How does a protein grip a surface where charged and greasy side chains sit side by side? Carboxylates are costly to pull out of water, while exposed rings and aliphatic groups favor being covered. The bacterial ribosomal silencing factor RsfS presents both, with E75, W82, V84, D86 and I91 on its strands and Y103, L105, L108 and W109 in helices.

Target sequence: MTDKLTLTPLERALQCARFALDKKALDVKVLEIGRISSIADYLVLATGRSDKQAQAIADSVKKGLKKYGKVIDMEGLREGNWIVIDYGDVIVHIFREELRSYYDLDGLWSAAGQVAIPAEYLWEGKEGGGE

Starting nanobody: QVQLVESGGGLVQAGGSLRLSCAASRRSLSILIMAWFRQAPGKEREFVAKISWPVGDTTYGDSVKGRFTISRDNAEYLVYLQMDSLKPEDTAVYYCAAGRNGRAGDREEDYDYWGQGTQVTVSS

Modelled complex:
């Protein structure tokens, strides 16, 4: 297990998704945007059912990524409505559930390719089993 | 909060050019659309141009199409409006606007932040 070295942008994005899912984030997507925008290589989108869960998701991502580098900037943590975590090569967007569709980042980035999230990160598949 | 400050306005002769700039007071990755509007005396604010942040897609009002170019510098969080072939009818206060909604279009209410405006005057 190698967890003290530099992550590639893809590895960082997948770790962000993993730590979001550890807090049962909904509708998690990893988008490959580096070919269509210069703002980052990947976006990670995630949803919390409440402002408190959105904050918990953000904290989980921050704590899990801490050993790989510093957050460049963070927006919206106090309110928990739309939290942005900027790692430079990866940007994480965490929405309170009712606001995800209102701001419509999914639509804005509809041309981006999606990266498959490893099945072992998924909490529904891991916990639920057959339903 | 994000504050927007326009610059580059002034007096120019018809047929001339100006470049307007809009600077944001801080970097914000939740701003998805940037736009320019203008308002001539006695008229309603008019949509001029918008640019989507992610890919740089642009849209122009009919009266400026082909003469104005909106662009941005992602590294500096600046938005520009290059105005060429200026006409007296382009005389107005020009406003920079920023929207957090990816569906922001040509309406004022689509935008969340506004600058104070910069005067452009085009003389004959």
């Amino acid at each position: 297990m190698t967890d003290k070295l530099t992550l590639t942008p893809l590895e960082r994005a997948l770790q962000c998704a993993r730590f979001a899912l550890d807090k049962k984030a909904l509708d998690v997507k990893v988008l490959e945007i580096g070919r269509i925008s210069s703002i980052a290589d990947y976006l990670v989108l995630a949803t919390g059912r409440s402002d408190k869960q959105a904050q918990a998701i953000a904290d989980s991502v921050k704590k899990g990524l801490k050993k790989y580098g510093k957050v460049i900037d963070m927006e919206g943590l106090r309110e928990g409505n739309w939290i942005v975590i900027d790692y430079g090569d990866v940007i994480v967007h965490i929405f309170r559930e009712e606001l995800r569709s209102y701001y419509d980042l999914d639509g804005l980035w509809s041309a981006a390719g999606q990266v498959a999230i490893p099945a072992e990160y998924l909490w529904e598949g891991k916990e639920g089993g057959g339903e | 909060q994000v504050q927007l400050v326009e610059s580059g306005g002034g007096l120019v002769q018809a047929g001339g050019s100006l470049r307007l700039s809009c600077a944001a007071s801080r970097r914000s990755l939740s701003i998805l659309i940037m736009a320019w509007f203008r308002q001539a005396p006695g008229k309603e604010r008019e949509f001029v141009a918008k640019i989507s942040w992610p890919v740089g897609d642009t849209t122009y009002g009919d009266s400026v199409k082909g003469r104005f170019t909106i662009s941005r510098d992602n590294a500096e969080y600046l938005v520009y409006l290059q105005m060429d072939s200026l006409k007296p009818e382009d005389t107005a206060v020009y406003y920079c606007a920023a929207g957090r909604n990816g569906r922001a279009g040509d309406r004022e209410e689509d935008y969340d932040y506004w600058g104070q405006g910069t005067q452009v005057t085009v003389s004959s």

Every structure and binding outcome here is computed, not measured. Residues are numbered sequentially along each chain, without an antibody numbering scheme.

Initially, the nanobody's CDR1 lies against the target's strands, CDR2 meets target S37, L108 and W109, and CDR3 follows target residues 101 to 104. Each trial edits the working design, the best so far, and is compared with it.

Trial 1 pairs L29F with R100N: a much worse binder, by prediction. In CDR1, L29 rests on target V84, D86 and I91 and hydrogen-bonds to E75 through its backbone. In CDR3, R100 lies against target W82 and Y103. A ring may crowd the first spot, or asparagine underfill the second, but the variant has no reliable pose to settle it.

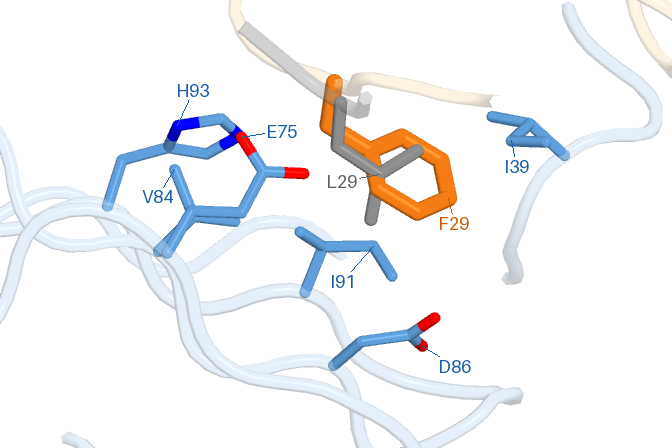
L29F near target E75, V84, D86 and I91, with the old side chain gray, the new one orange and target residues blue. Each close-up shows one of several predicted models, with close polar atoms joined by dashes; the text follows the consensus of the predictions, so the two can differ.

Trial 2 combines L29V, S30L, V55F and G102A, and in silico, affinity declines. Valine 29 loses target D86 and the backbone bond to E75, while leucine 30 trades serine's hydrogen bond to E75 for packing. Phenylalanine 55 in CDR2 gains target L108 and W109, and alanine 102 in CDR3 reaches L108 but loses the backbone bond to Y103. Added nonpolar contact apparently fails to repay the missing hydrogen bonds.

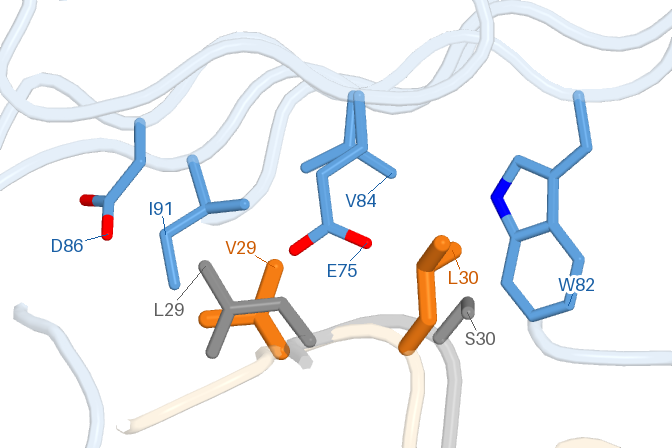
L29V and S30L beside target E75, W82, V84, D86 and I91.

The short version for trial 3, with R26K, R100K and R103D: much worse predicted binding. No dependable pose emerges. Binder R26 had paired with target D73, and binder R103 with target D104. Lysines keep their charge, but aspartate 103 would face another acid, a plausible source of repulsion.

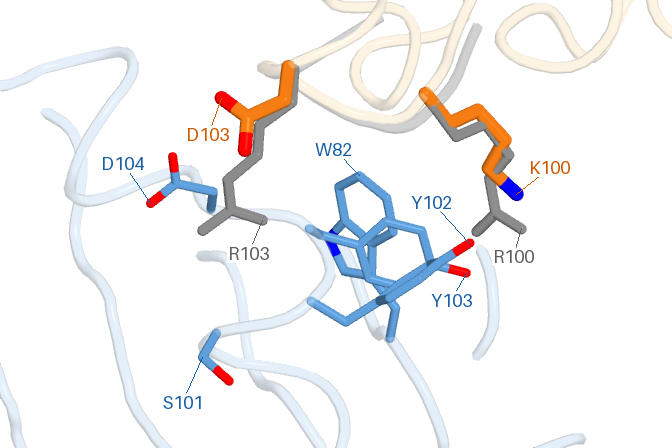
R103D and R100K near target W82, Y103 and D104.

In trial 4, with S30R and E108P, predicted recognition of the target improves. Serine 30 had hydrogen-bonded to target E75 and touched W82. Arginine forms a salt bridge with E75, bonds to the backbone of W82 and lies along W82 and V84, although binder R100 leaves W82. A long chain with a charged tip suits this mixed patch. Binder position 108 has no lasting contact either way, so arginine is the likelier cause. Both edits enter the working design.

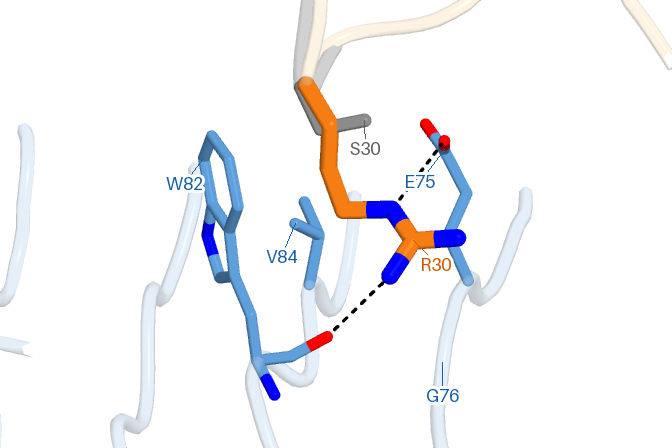
S30R among target E75, G76, W82 and V84.

Under trial 5's S28R, L29I, S52N and G102E, modelled binding is far worse. Binder position 28 loses its hydrogen bond to target E75, and isoleucine 29 only grazes E75, abandoning leucine's seat. Asparagine 52 makes no lasting contact, and glutamate 102 bonds to target Y103. The pose shifts and R30 loses its salt bridge, suggesting that CDR1 helps hold the whole nanobody in register.

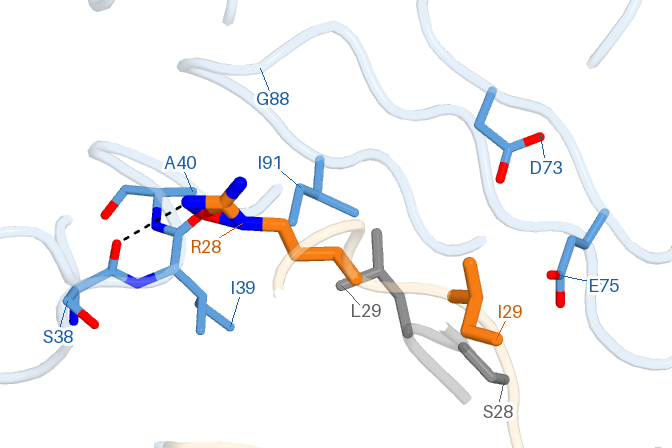
L29I and S28R near target I39, D73, E75 and I91.

Trial 6 brings S28P, S52N, P54D and G102L: a worse binder, as modelled. Proline 28 cannot supply serine's bond to target E75, and leucine 102 packs against target D104 and L108 without the backbone bond to Y103. In CDR2, position 52 changes little, while aspartate 54 keeps proline's contacts and adds target I39. Lost hydrogen bonds may again outweigh new packing.

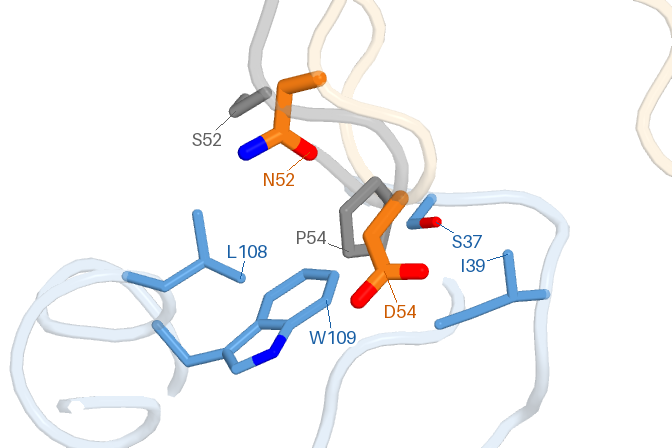
P54D and S52N beside target S37, I39, L108 and W109.

Trial 7 makes L32V, N101S and G102A, and in silico, affinity improves. Valine 32 in CDR1 keeps target L108 but gives up W82 and L105. Binder serine 101 retains asparagine's bond to the target Y102 backbone and adds packing against Y102 and Y103. Alanine 102 this time preserves the backbone bond to Y103 while touching D104 and L108. Small CDR3 side chains seem to fit snugly here, and all three edits carry forward.

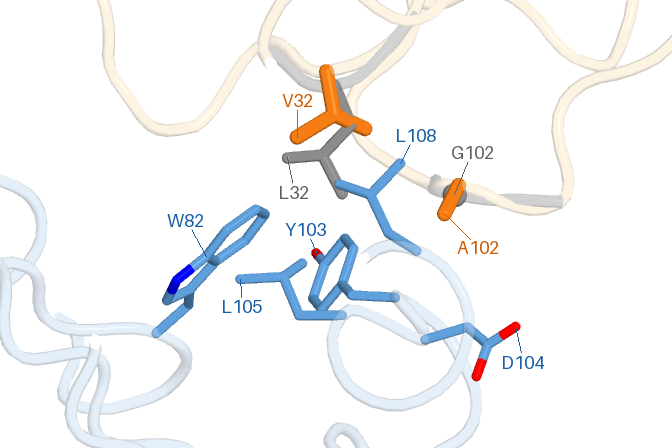
L32V and G102A near target W82, Y103, D104, L105 and L108.

The short version for trial 8, with S28I, V55I, A102Y and R103F: much worse predicted binding. The model finds no convincing placement. Isoleucine 28 lacks the hydroxyl that served target E75, and isoleucine 55 enlarges a valine already against target L108 and W109. Two rings also enter CDR3 where it hugs the target backbone, so crowding is one possible explanation.

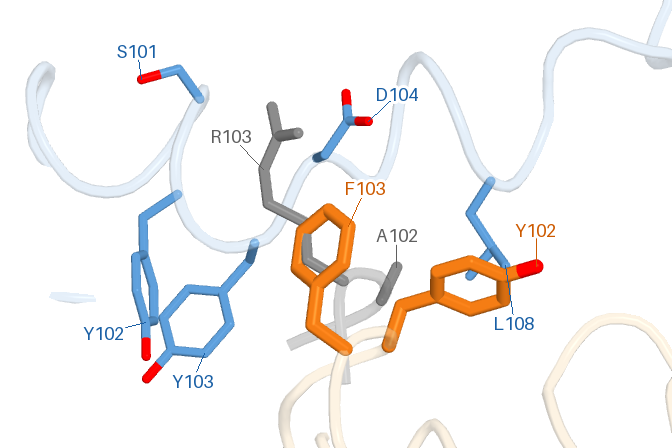
A102Y and R103F near target S101, Y102, Y103, D104 and L108.

In trial 9, with V32L, W53V, D57T and D106P, computed recognition improves. Restored leucine 32 again spans target W82, L105 and L108, a nonpolar patch that valine only partly covered, though binder S101 slips off target Y103. The other edited positions, in CDR2 and CDR3, have no persistent contact before or after, so contacts cannot explain any contribution from them. All four edits are kept.

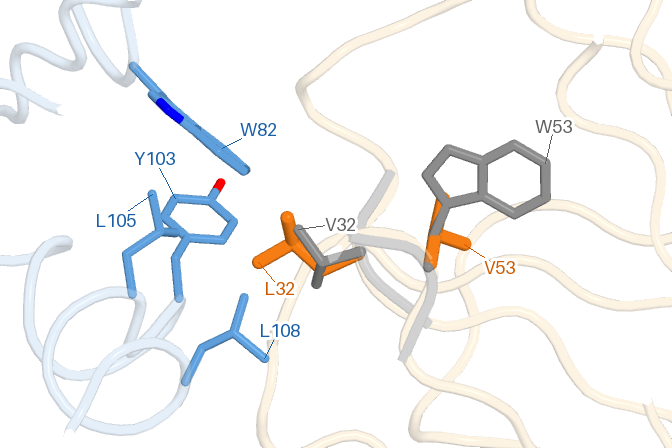
V32L and W53V with target W82, Y103, L105 and L108.

Under trial 10's R30V and R100N, predicted binding is far worse. Valine 30 holds only target W82, surrendering the salt bridge to E75, the backbone bond and the contact with V84. Asparagine 100 still touches target Y103, so the visible damage points to position 30.

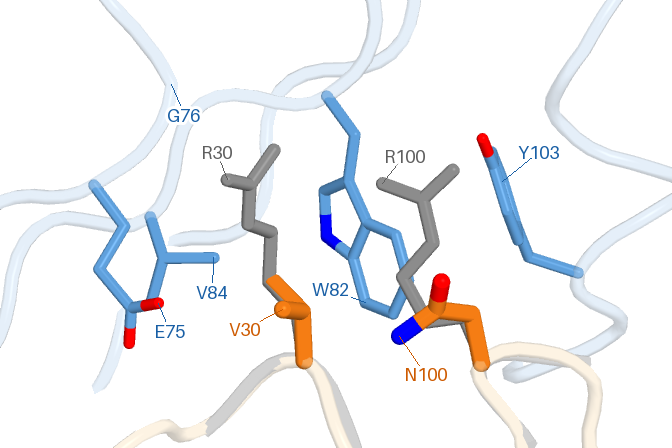
R30V and R100N near target E75, W82, V84 and Y103.

Trial 11 tries S28R, L32R and R100A: a much worse binder, by prediction, with no trustworthy pose. Arginine 32 would put a charge against target W82, L105 and L108, where leucine sat. The other edits remove serine's hydroxyl near target E75 and most of the side chain against Y103, so any could contribute.

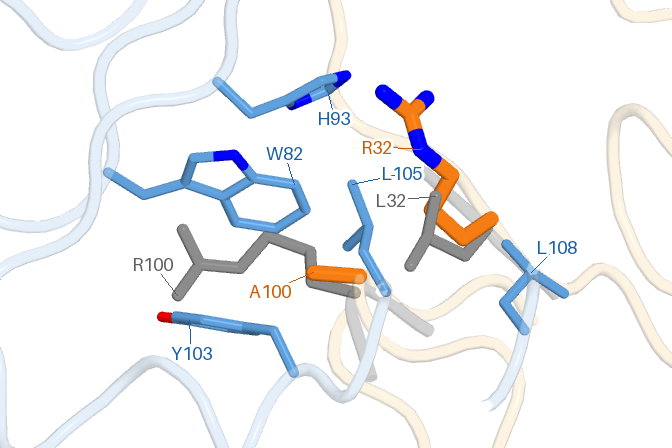
L32R and R100A, overlaid on the earlier design's pose, near target W82, Y103, L105 and L108.

Trial 12 makes R30H and A102L, and in silico, affinity declines sharply. No pose is reliable. Histidine is shorter than arginine and mostly neutral, presumably a poor partner for target E75, while leucine may be too bulky for alanine's place beside the target Y103 backbone.

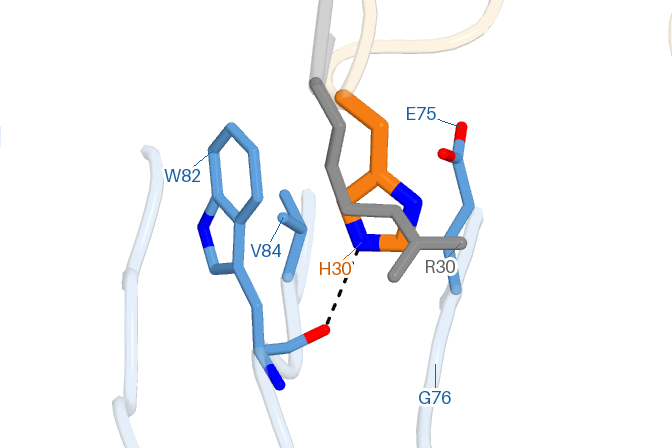
R30H beside target E75, G76, W82 and V84.

The short version for trial 13, with S28R, L29H, L32R and S101A: much worse predicted binding. Both CDR1 leucines turn polar over largely greasy target surface, serine 28's bond to target E75 is put at risk, and binder position 101 loses its hydroxyl beside target Y102. Without a credible pose, these remain candidate explanations.

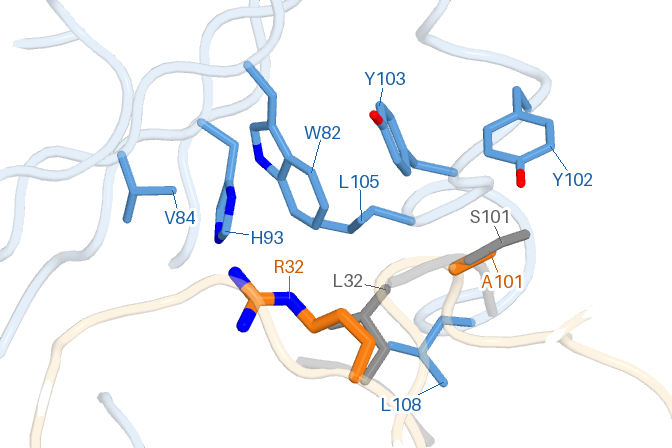
L32R and S101A, overlaid on the earlier design's pose, near target W82, Y102, L105 and L108.

In trial 14, with L29W, R30D and S101W, modelled recognition is far poorer. The placement is again uncertain. Aspartate 30 would confront target E75 with a like charge, and the tryptophans may not fit where leucine met target V84 and I91 and serine met Y102.

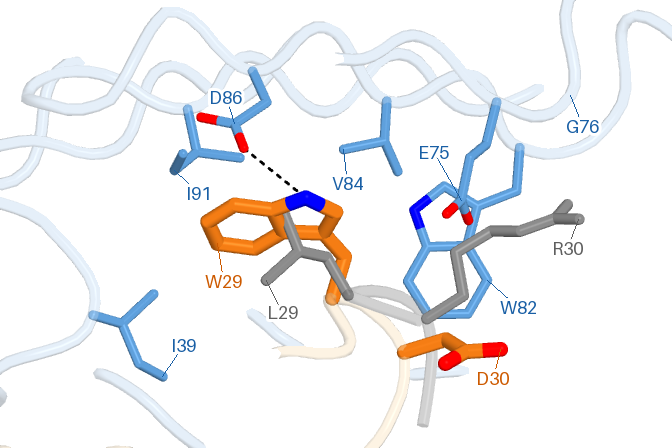
L29W and R30D near target E75, W82, V84, D86 and I91.

Under trial 15's R30S and R100H, computed binding is far worse. Serine 30 hydrogen-bonds to target E75 and touches W82, but lacks the salt bridge, the bond to W82's backbone and the reach to V84. Histidine 100 keeps target Y103. This supports the case for arginine 30, although the edits are not separated.

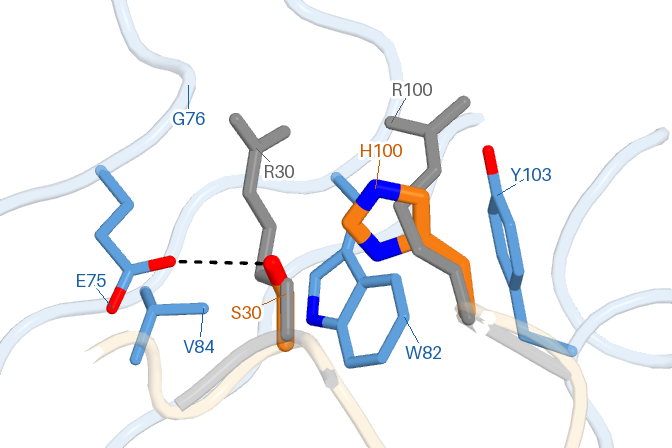
R30S and R100H near target E75, W82, V84 and Y103.

Trial 16 pairs R100F with A102G: a worse binder, as modelled. Phenylalanine 100 keeps target Y103 and adds W82. Glycine 102 retains the backbone bond to Y103 but loses D104 and L108. Alanine's methyl may matter more than the added ring contact, or arginine may offer something the contacts do not show.

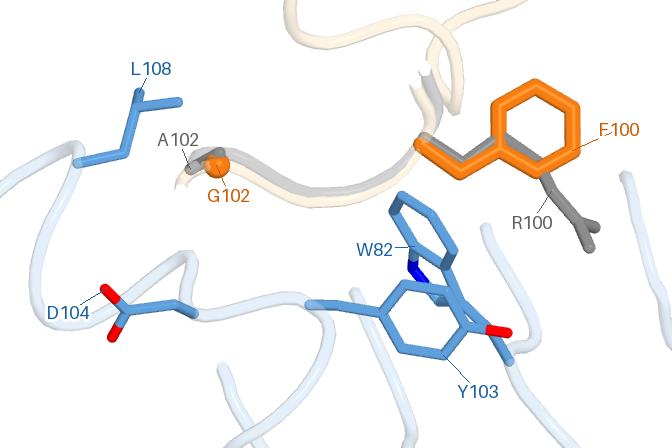
A102G and R100F beside target W82, Y103, D104 and L108.

The best design overall comes from trial 9, carrying S30R, W53V, D57T, N101S, G102A, D106P and E108P. It is predicted to bind far better than the start, and its interface is modelled with confidence.

Final nanobody: QVQLVESGGGLVQAGGSLRLSCAASRRSLRILIMAWFRQAPGKEREFVAKISVPVGTTTYGDSVKGRFTISRDNAEYLVYLQMDSLKPEDTAVYYCAAGRSARAGPRPEDYDYWGQGTQVTVSS

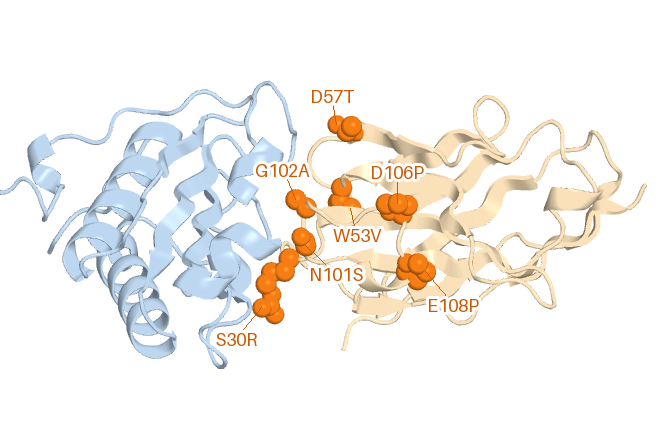
The final complex, with the target pale blue, the binder pale orange and side chains that differ from the start as orange spheres.

Because edits always came in groups, individual preferences are inferences. The predictions favor a CDR1 built around target E75: serine at 28 for a hydrogen bond, leucine at 29 over V84 and I91, and arginine at 30 for a salt bridge and packing along W82. Another leucine at 32 covers target W82, L105 and L108, while binder P54 and V55 cover L108 and W109. In CDR3, they favor serine at 101 and alanine at 102, close to the target backbone, flanked by R100 against target Y103 and R103 paired with target D104. They disfavor acids facing target E75 or D104, polar replacements for the CDR1 leucines, bulky side chains at binder 101 and 102, and extra packing bought at the cost of hydrogen bonds.